Engineer: The target is a polyketide cyclase/dehydrase/lipid transport protein from Streptomycetaceae. The site lies mostly on its beta strands, and the binder is a nanobody.

Target: MTVVAFSLVSALTQSGVMEVLTDFSAGRPAAWPGIDADHFQVHGQGDGWAEVTEGTAAAWERARYDWEPGGDRVTITTLDSKLFGPGGGWVFQLTPQGERTLVEVQLTRTPGTLKQKLLASLLPVVGPSQLRKSFAGPLKSHP

Starting nanobody: DVQLQASGGGSVQAGGSLRLSCVASQNISIFEVLGWYRQVPGSQRERVALITEDETFYAGSVEGRFTISRDNAKNSIYLQMNNLKPEDSAVYYCRALRGLIYWGQGTQVTVSS

A model of the two together, with the target as the first chain:
């Protein structure tokens, strides 16, 4: 099990960040650099949940999103992923300050194969900077 | 590797004050987020107060009553807890974030009515 954590400060309010994280409309791939239109499919959604496949050909995952409307956390369960297989997921924890929001991101992976384990060992070193770059635009955060 | 040692817990009556301290074994300026969490038995740890290089962030239940601060020269963060309520009773944990999450040992805070 590999756990990676990082943070960024968003110019959005808590509710604004929640809306960006939980918008599964057709516009989602255009808003997120890590999501190609050819690798975005909504399998189901409802109040406070969605199941999607999203990402790129090299790094897609099938995920179950859960959140409370008006809440401060999005939990994403990884059902399958290209690079690391099933297991783990993401937690986005939001803490507001006035009109801005601290976004803490925790990523967990449970690699099974040797190749997956080798890739996961790099996540703590290179993952935070790369993931922060890809999240900064959608979440209106500047380095 | 990273060691965080929290202290300053104790017992007080409602309306009282306590100051928690957390000393890190490394230079705290390297961490993206430092802070305090608390836990009552049977519940998950919950955020109390967080501090970055530039800003502080508080849970709504403690805003206006608690103040987080840092002293980079002493490798420490602090939590000043004023106007304590029985619902503030918990084990308080210091936490640091950079690439990984590091937890300190807890310090018990007990507020009697």
């Amino acid at each position: 099990m590999t756990v990676v954590a990082f943070s960024l400060v968003s110019a959005l309010t808590q509710s604004g960040v929640m809306e960006v994280l939980t918008d599964f409309s057709a516009g989602r791939p255009a808003a997120w650099p890590g999501i190609d239109a050819d690798h975005f499919q909504v399998h189901g959604q409802g109040d406070g949940w969605a199941e999607v496949t999203e990402g790129t050909a090299a790094a897609w995952e099938r995920a179950r999103y859960d959140w409370e409307p008006g809440g401060d956390r999005v939990t994403i369960t990884t059902l399958d992923s290209k690079l690391f297989g099933p297991g783990g997921g993401w937690v986005f924890q939001l803490t507001p300050q006035g009109e801005r929001t601290l976004v803490e991101v925790q990523l967990t992976r449970t690699p099974g194969t040797l190749k997956q384990k080798l890739l996961a060992s790099l996540l703590p070193v290179v993952g935070p900077s790369q993931l922060r770059k890809s999240f900064a635009g959608p979440l209106k955060s500047h380095p | 590797d990273v060691q965080l040692q929290a202290s300053g817990g104790g017992s007080v009556q409602a309306g009282g004050s306590l100051r928690l301290s957390c000393v890190a074994s490394q230079n705290i300026s390297i961490f993206e987020v430092l802070g305090w969490y608390r836990q009552v038995p049977g519940s998950q740890r919950e955020r109390v107060a967080l501090i970055t290089e530039d800003e502080t962030f508080y849970a709504g239940s403690v805003e206006g009553r608690f103040t987080i601060s840092r002293d980079n020269a002493k490798n420490s963060i602090y939590l000043q807890m004023n106007n304590l309520k029985p619902e503030d009773s918990a084990v308080y944990y210091c936490r640091a974030l950079r690439g990984l999450i590091y937890w300190g040992q807890g310090t018990q805070v007990t507020v009697s009515s």

Analyst: Structures and binding outcomes here are all computed, not measured. Numbering runs sequentially along each chain, without an antibody scheme. Each mutant is built on and compared with the reference, the best design so far.

Engineer: What do the nanobody mutations E32R, T56N and R95P do?

Analyst: Predicted affinity decreases sharply, with no reliable binding pose. Glu32 in CDR1 had a salt bridge to target Arg132, and Arg95 in CDR3 one to target Glu104, while Thr56 only grazed the target. Charge reversal and proline would remove both bridges, a likely cause.

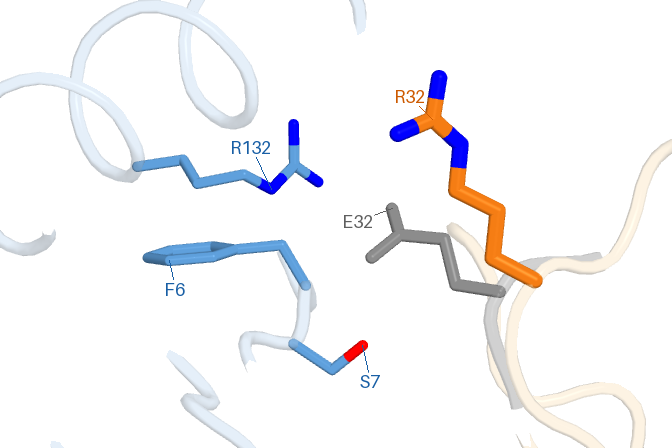
E32R overlaid on the earlier pose near target Phe6, Ser7 and Arg132, with the old side chain gray, the new orange and the target blue. These views use one predicted model apiece and draw its polar contacts as dashes; the text counts only contacts that most of the models share.

Engineer: And Y58L with L97V?

Analyst: The predicted effect is strongly negative, and the pose is uncertain. Leu97 in CDR3 rested against target Ala5 and Phe6, whereas Tyr58 in CDR2 only brushed target Thr95, so the shorter valine is the likelier culprit.

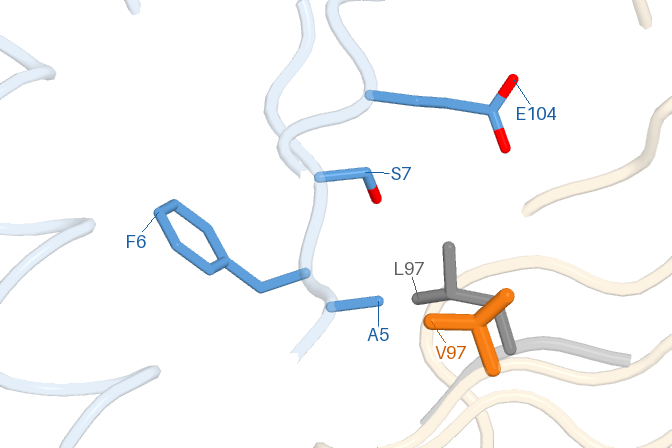
L97V beside target Ala5 and Phe6.

Engineer: What about T52N with L100Q?

Analyst: Predicted affinity increases, making this the reference. Position 52 in CDR2 shifts its faint contact from target Leu102 to Val9, and position 100 in CDR3 still skims target Val3 and Ala5. Binder Tyr37 gains a hydrogen bond to target Glu104, while framework Arg47 stops packing against target Gln93. Polar side chains may suit these peripheral positions, but neither mutation is isolated.

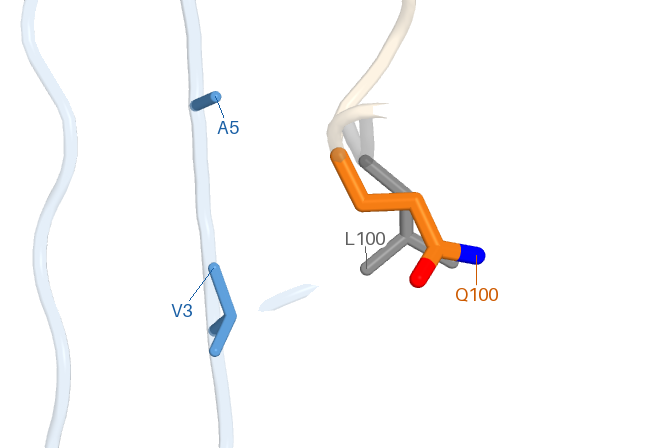
L100Q beside target Val3 and Ala5.

Engineer: How do L97D and G99T fare?

Analyst: Predicted affinity decreases steeply, leaving no dependable pose. Aspartate puts charge where leucine had nonpolar packing. Gly99 in CDR3 made a backbone hydrogen bond with target Ala5, which a branched threonine might distort.

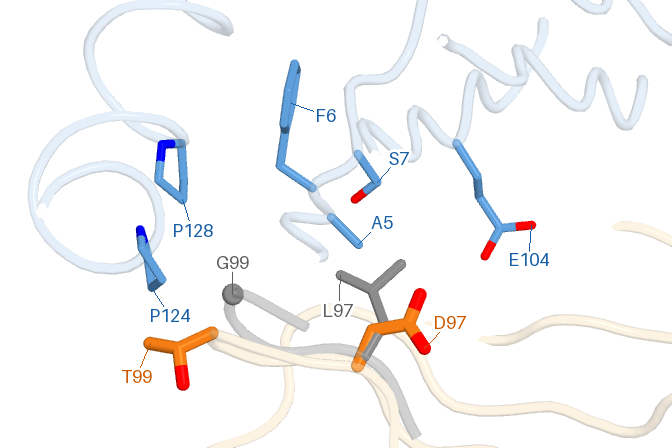
L97D and G99T overlaid on the earlier pose near target Ala5, Phe6 and Pro128.

Engineer: What does V33W do?

Analyst: It has a large negative predicted effect. Val33 in CDR1 sat against target Leu102, and the mutant cannot be placed reliably. There is probably no room for tryptophan's rings.

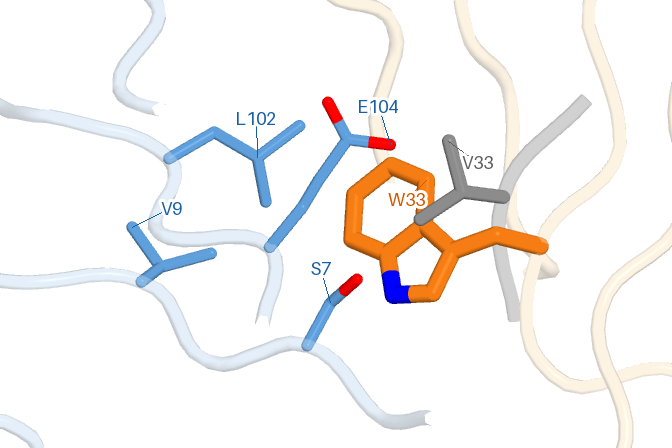
V33W beside target Leu102 and Glu104.

Engineer: And Y58N?

Analyst: Predicted affinity is essentially unchanged, so the reference stays. Light contacts with target Thr95 and Pro96 disappear, suggesting the ring contributes little. Elsewhere in the binder, Arg47 regains its packing, Tyr37 loses its hydrogen bond and Ile101 leaves target Gln106.

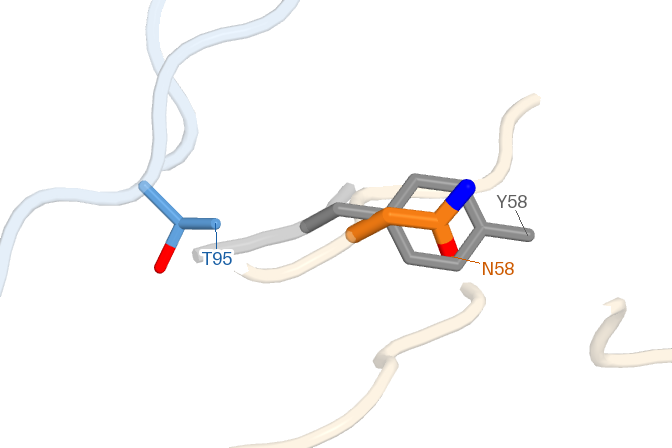
Y58N beside target Thr95.

Engineer: What happens with L97N and G99I?

Analyst: The predicted effect is heavily negative, with no convincing pose. Asparagine is neutral but may be too polar to replace leucine against target Phe6, and isoleucine could crowd the backbone pairing with target Ala5.

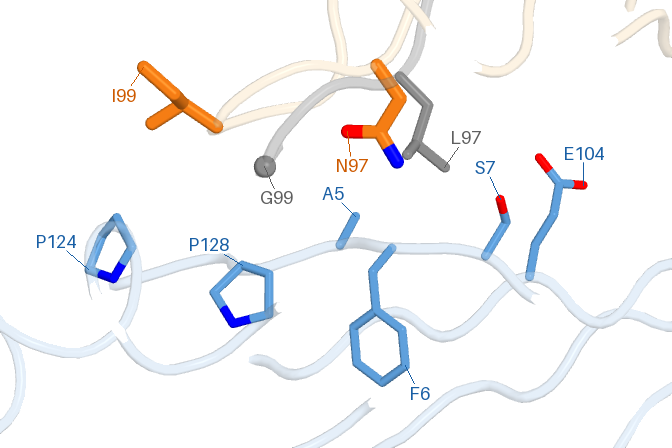
L97N and G99I overlaid on the earlier pose near target Ala5, Phe6 and Pro128.

Engineer: How about N52L with L97I?

Analyst: Predicted affinity decreases greatly, and the placement is unreliable. Binder Asn52 only grazed target Val9. Isoleucine keeps Leu97's hydrophobicity but branches nearer the backbone, so shape may matter there, though N52L could share the blame.

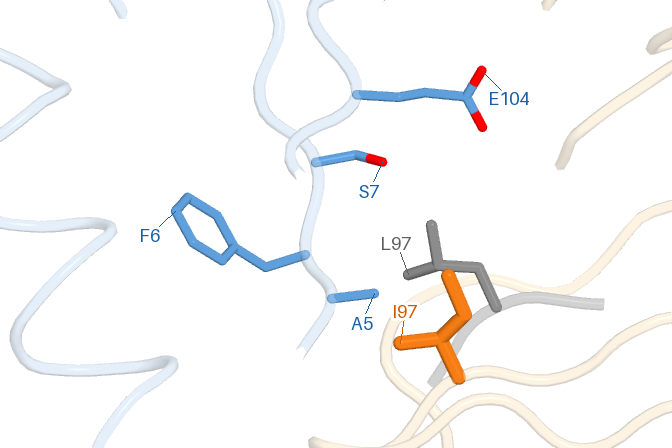
L97I beside target Ala5 and Phe6.

Engineer: And E32D with G99N?

Analyst: The predicted effect is negative. Asp32 keeps the salt bridge to target Arg132 but loses glutamate's packing against target Phe6 and hydrogen bonds to target Ser7, presumably because it is shorter. Asn99 retains the backbone bond and adds contact with target Pro128, which points toward E32D as the cost. Binder Tyr37 also loses its hydrogen bond.

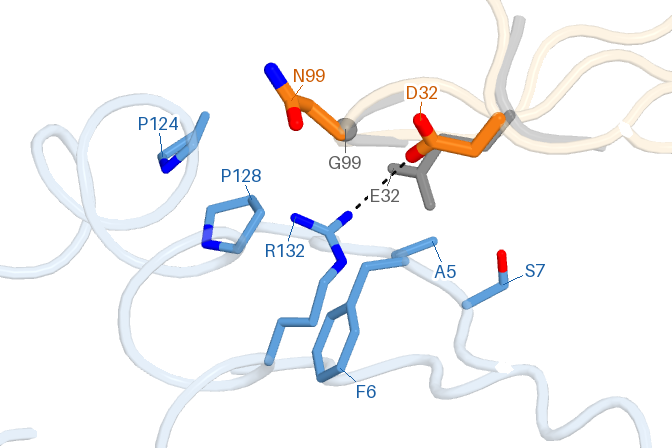
G99N and E32D among target Ala5, Ser7, Pro128 and Arg132.

Engineer: What comes of Y58W with L97V?

Analyst: Predicted affinity decreases markedly. Trp58 reaches target Gln97, while Val97 holds target Ala5 but loses Phe6. Both mutants containing L97V fare badly, suggesting that leucine's reach matters.

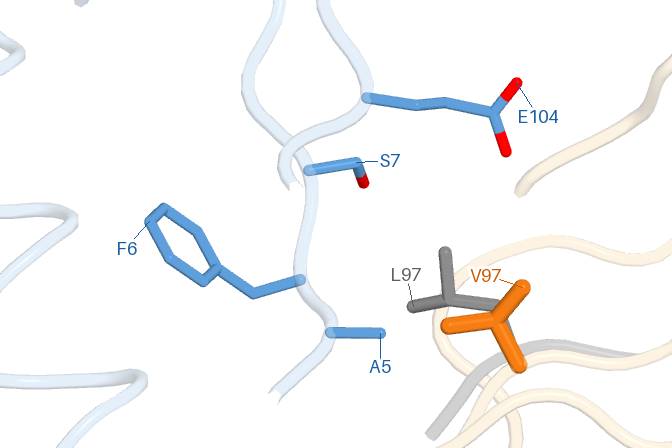
L97V near target Ala5, Phe6 and Glu104.

Engineer: What about T56S, F57I and L97N?

Analyst: Their predicted effect is strongly negative, with no trustworthy pose. Thr56 was marginal, but Phe57 in CDR2 lay across target Thr95, Gln97 and Leu102. Replacing both that ring and Leu97 probably weakens separate packing patches.

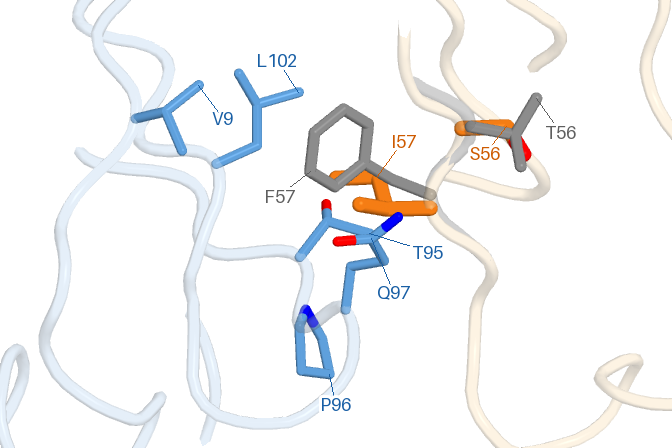
F57I and T56S overlaid on the earlier pose near target Thr95, Gln97 and Leu102.

Engineer: And F57Y?

Analyst: Predicted affinity increases, and this mutant becomes the reference. Tyr57 lies against target Thr95 and Pro96. Binder Leu50 moves from target Leu102 to Thr95, while binder Asn52 meets target Leu102 and hydrogen-bonds to target Gln97. The added hydroxyl may favor this rearrangement beside polar residues, apparently outweighing the contacts lost by binder Tyr37 and Ile101.

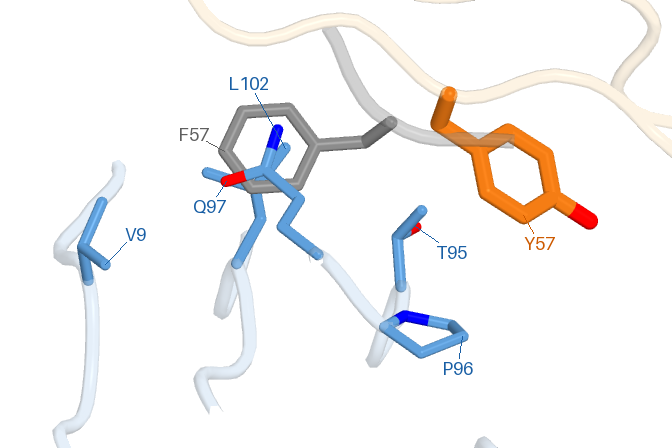
F57Y beside target Thr95, Pro96 and Gln97.

Engineer: How do V33S and R95S fare?

Analyst: Predicted affinity decreases severely, and no clear pose emerges. Val33 packed against target Leu102 and Glu104, and Arg95 paired with that glutamate. Small, neutral serines probably replace neither the packing nor the charge.

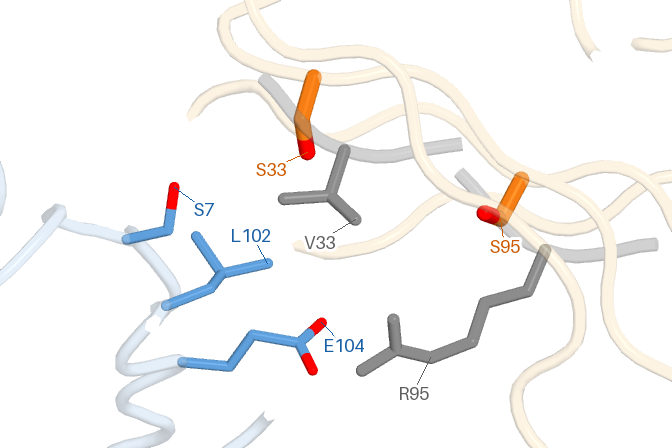
V33S and R95S beside target Leu102 and Glu104.

Engineer: What about L50M with R95F?

Analyst: The predicted effect is very negative, without a credible pose. Methionine may disturb Leu50's fit against target Thr95, and phenylalanine cannot form the salt bridge to target Glu104. Every mutant lacking Arg95 fares badly, though each carries other mutations.

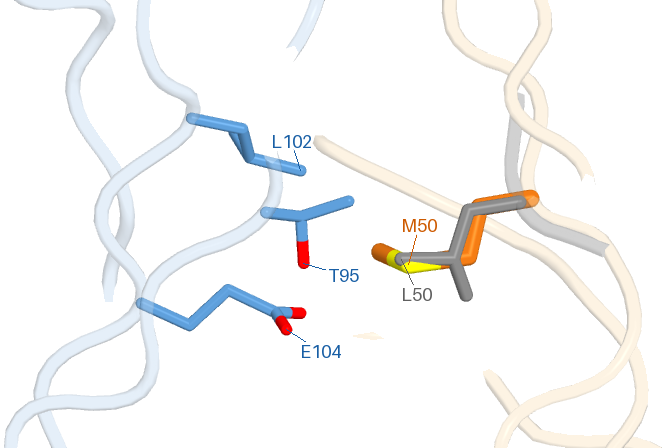
L50M overlaid on the earlier pose near target Thr95, Leu102 and Glu104.

Engineer: And I30S, E53K and E55S?

Analyst: The predicted effect is positive, and all three are kept. Positions 30 in CDR1 and 53 in CDR2 make no lasting target contact before or after. Glu55 gives up a salt bridge to target Arg100, leaving Ser55 just brushing target Gln97. The contacts do not explain this gain.

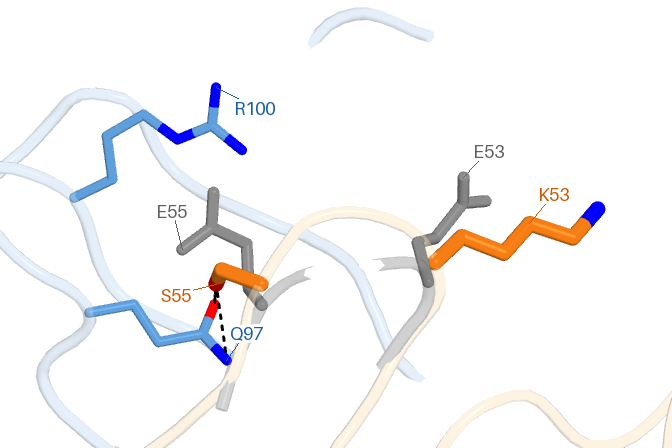
E55S and E53K near target Gln97 and Arg100.

Engineer: Which design is best overall?

Analyst: The one carrying I30S, T52N, E53K, E55S, F57Y and L100Q. Its predicted affinity is far above the start's, and its interface is modelled with confidence.

Final nanobody: DVQLQASGGGSVQAGGSLRLSCVASQNISSFEVLGWYRQVPGSQRERVALINKDSTYYAGSVEGRFTISRDNAKNSIYLQMNNLKPEDSAVYYCRALRGQIYWGQGTQVTVSS

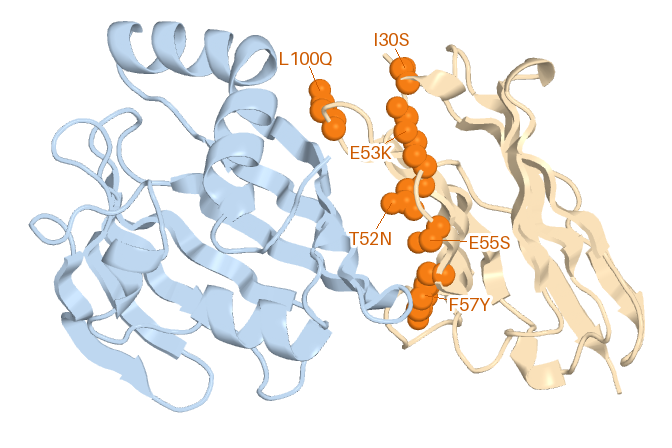
The final complex, with the target pale blue, the binder pale orange and side chains changed from the start as orange spheres.

Engineer: What does this target want from a binder?

Analyst: The predictions favor long, charged side chains at two binder positions: Glu32, reaching target Ser7 and Arg132, and Arg95, pairing with target Glu104. For packing, they favor compact Val33 against target Leu102, Leu97 against target Ala5 and Phe6, and Tyr57 against target Thr95 and Pro96, supported by binder Leu50 and Asn52. Gly99 bonds to the target's backbone, and Arg47, never mutated, forms a salt bridge with target Asp72.

They disfavor great bulk at binder position 33. On the less direct evidence of combined mutations, they also disfavor shortening Glu32 or reversing its charge, neutralizing Arg95, making position 97 polar, or placing beta-branched residues at 97 or 99.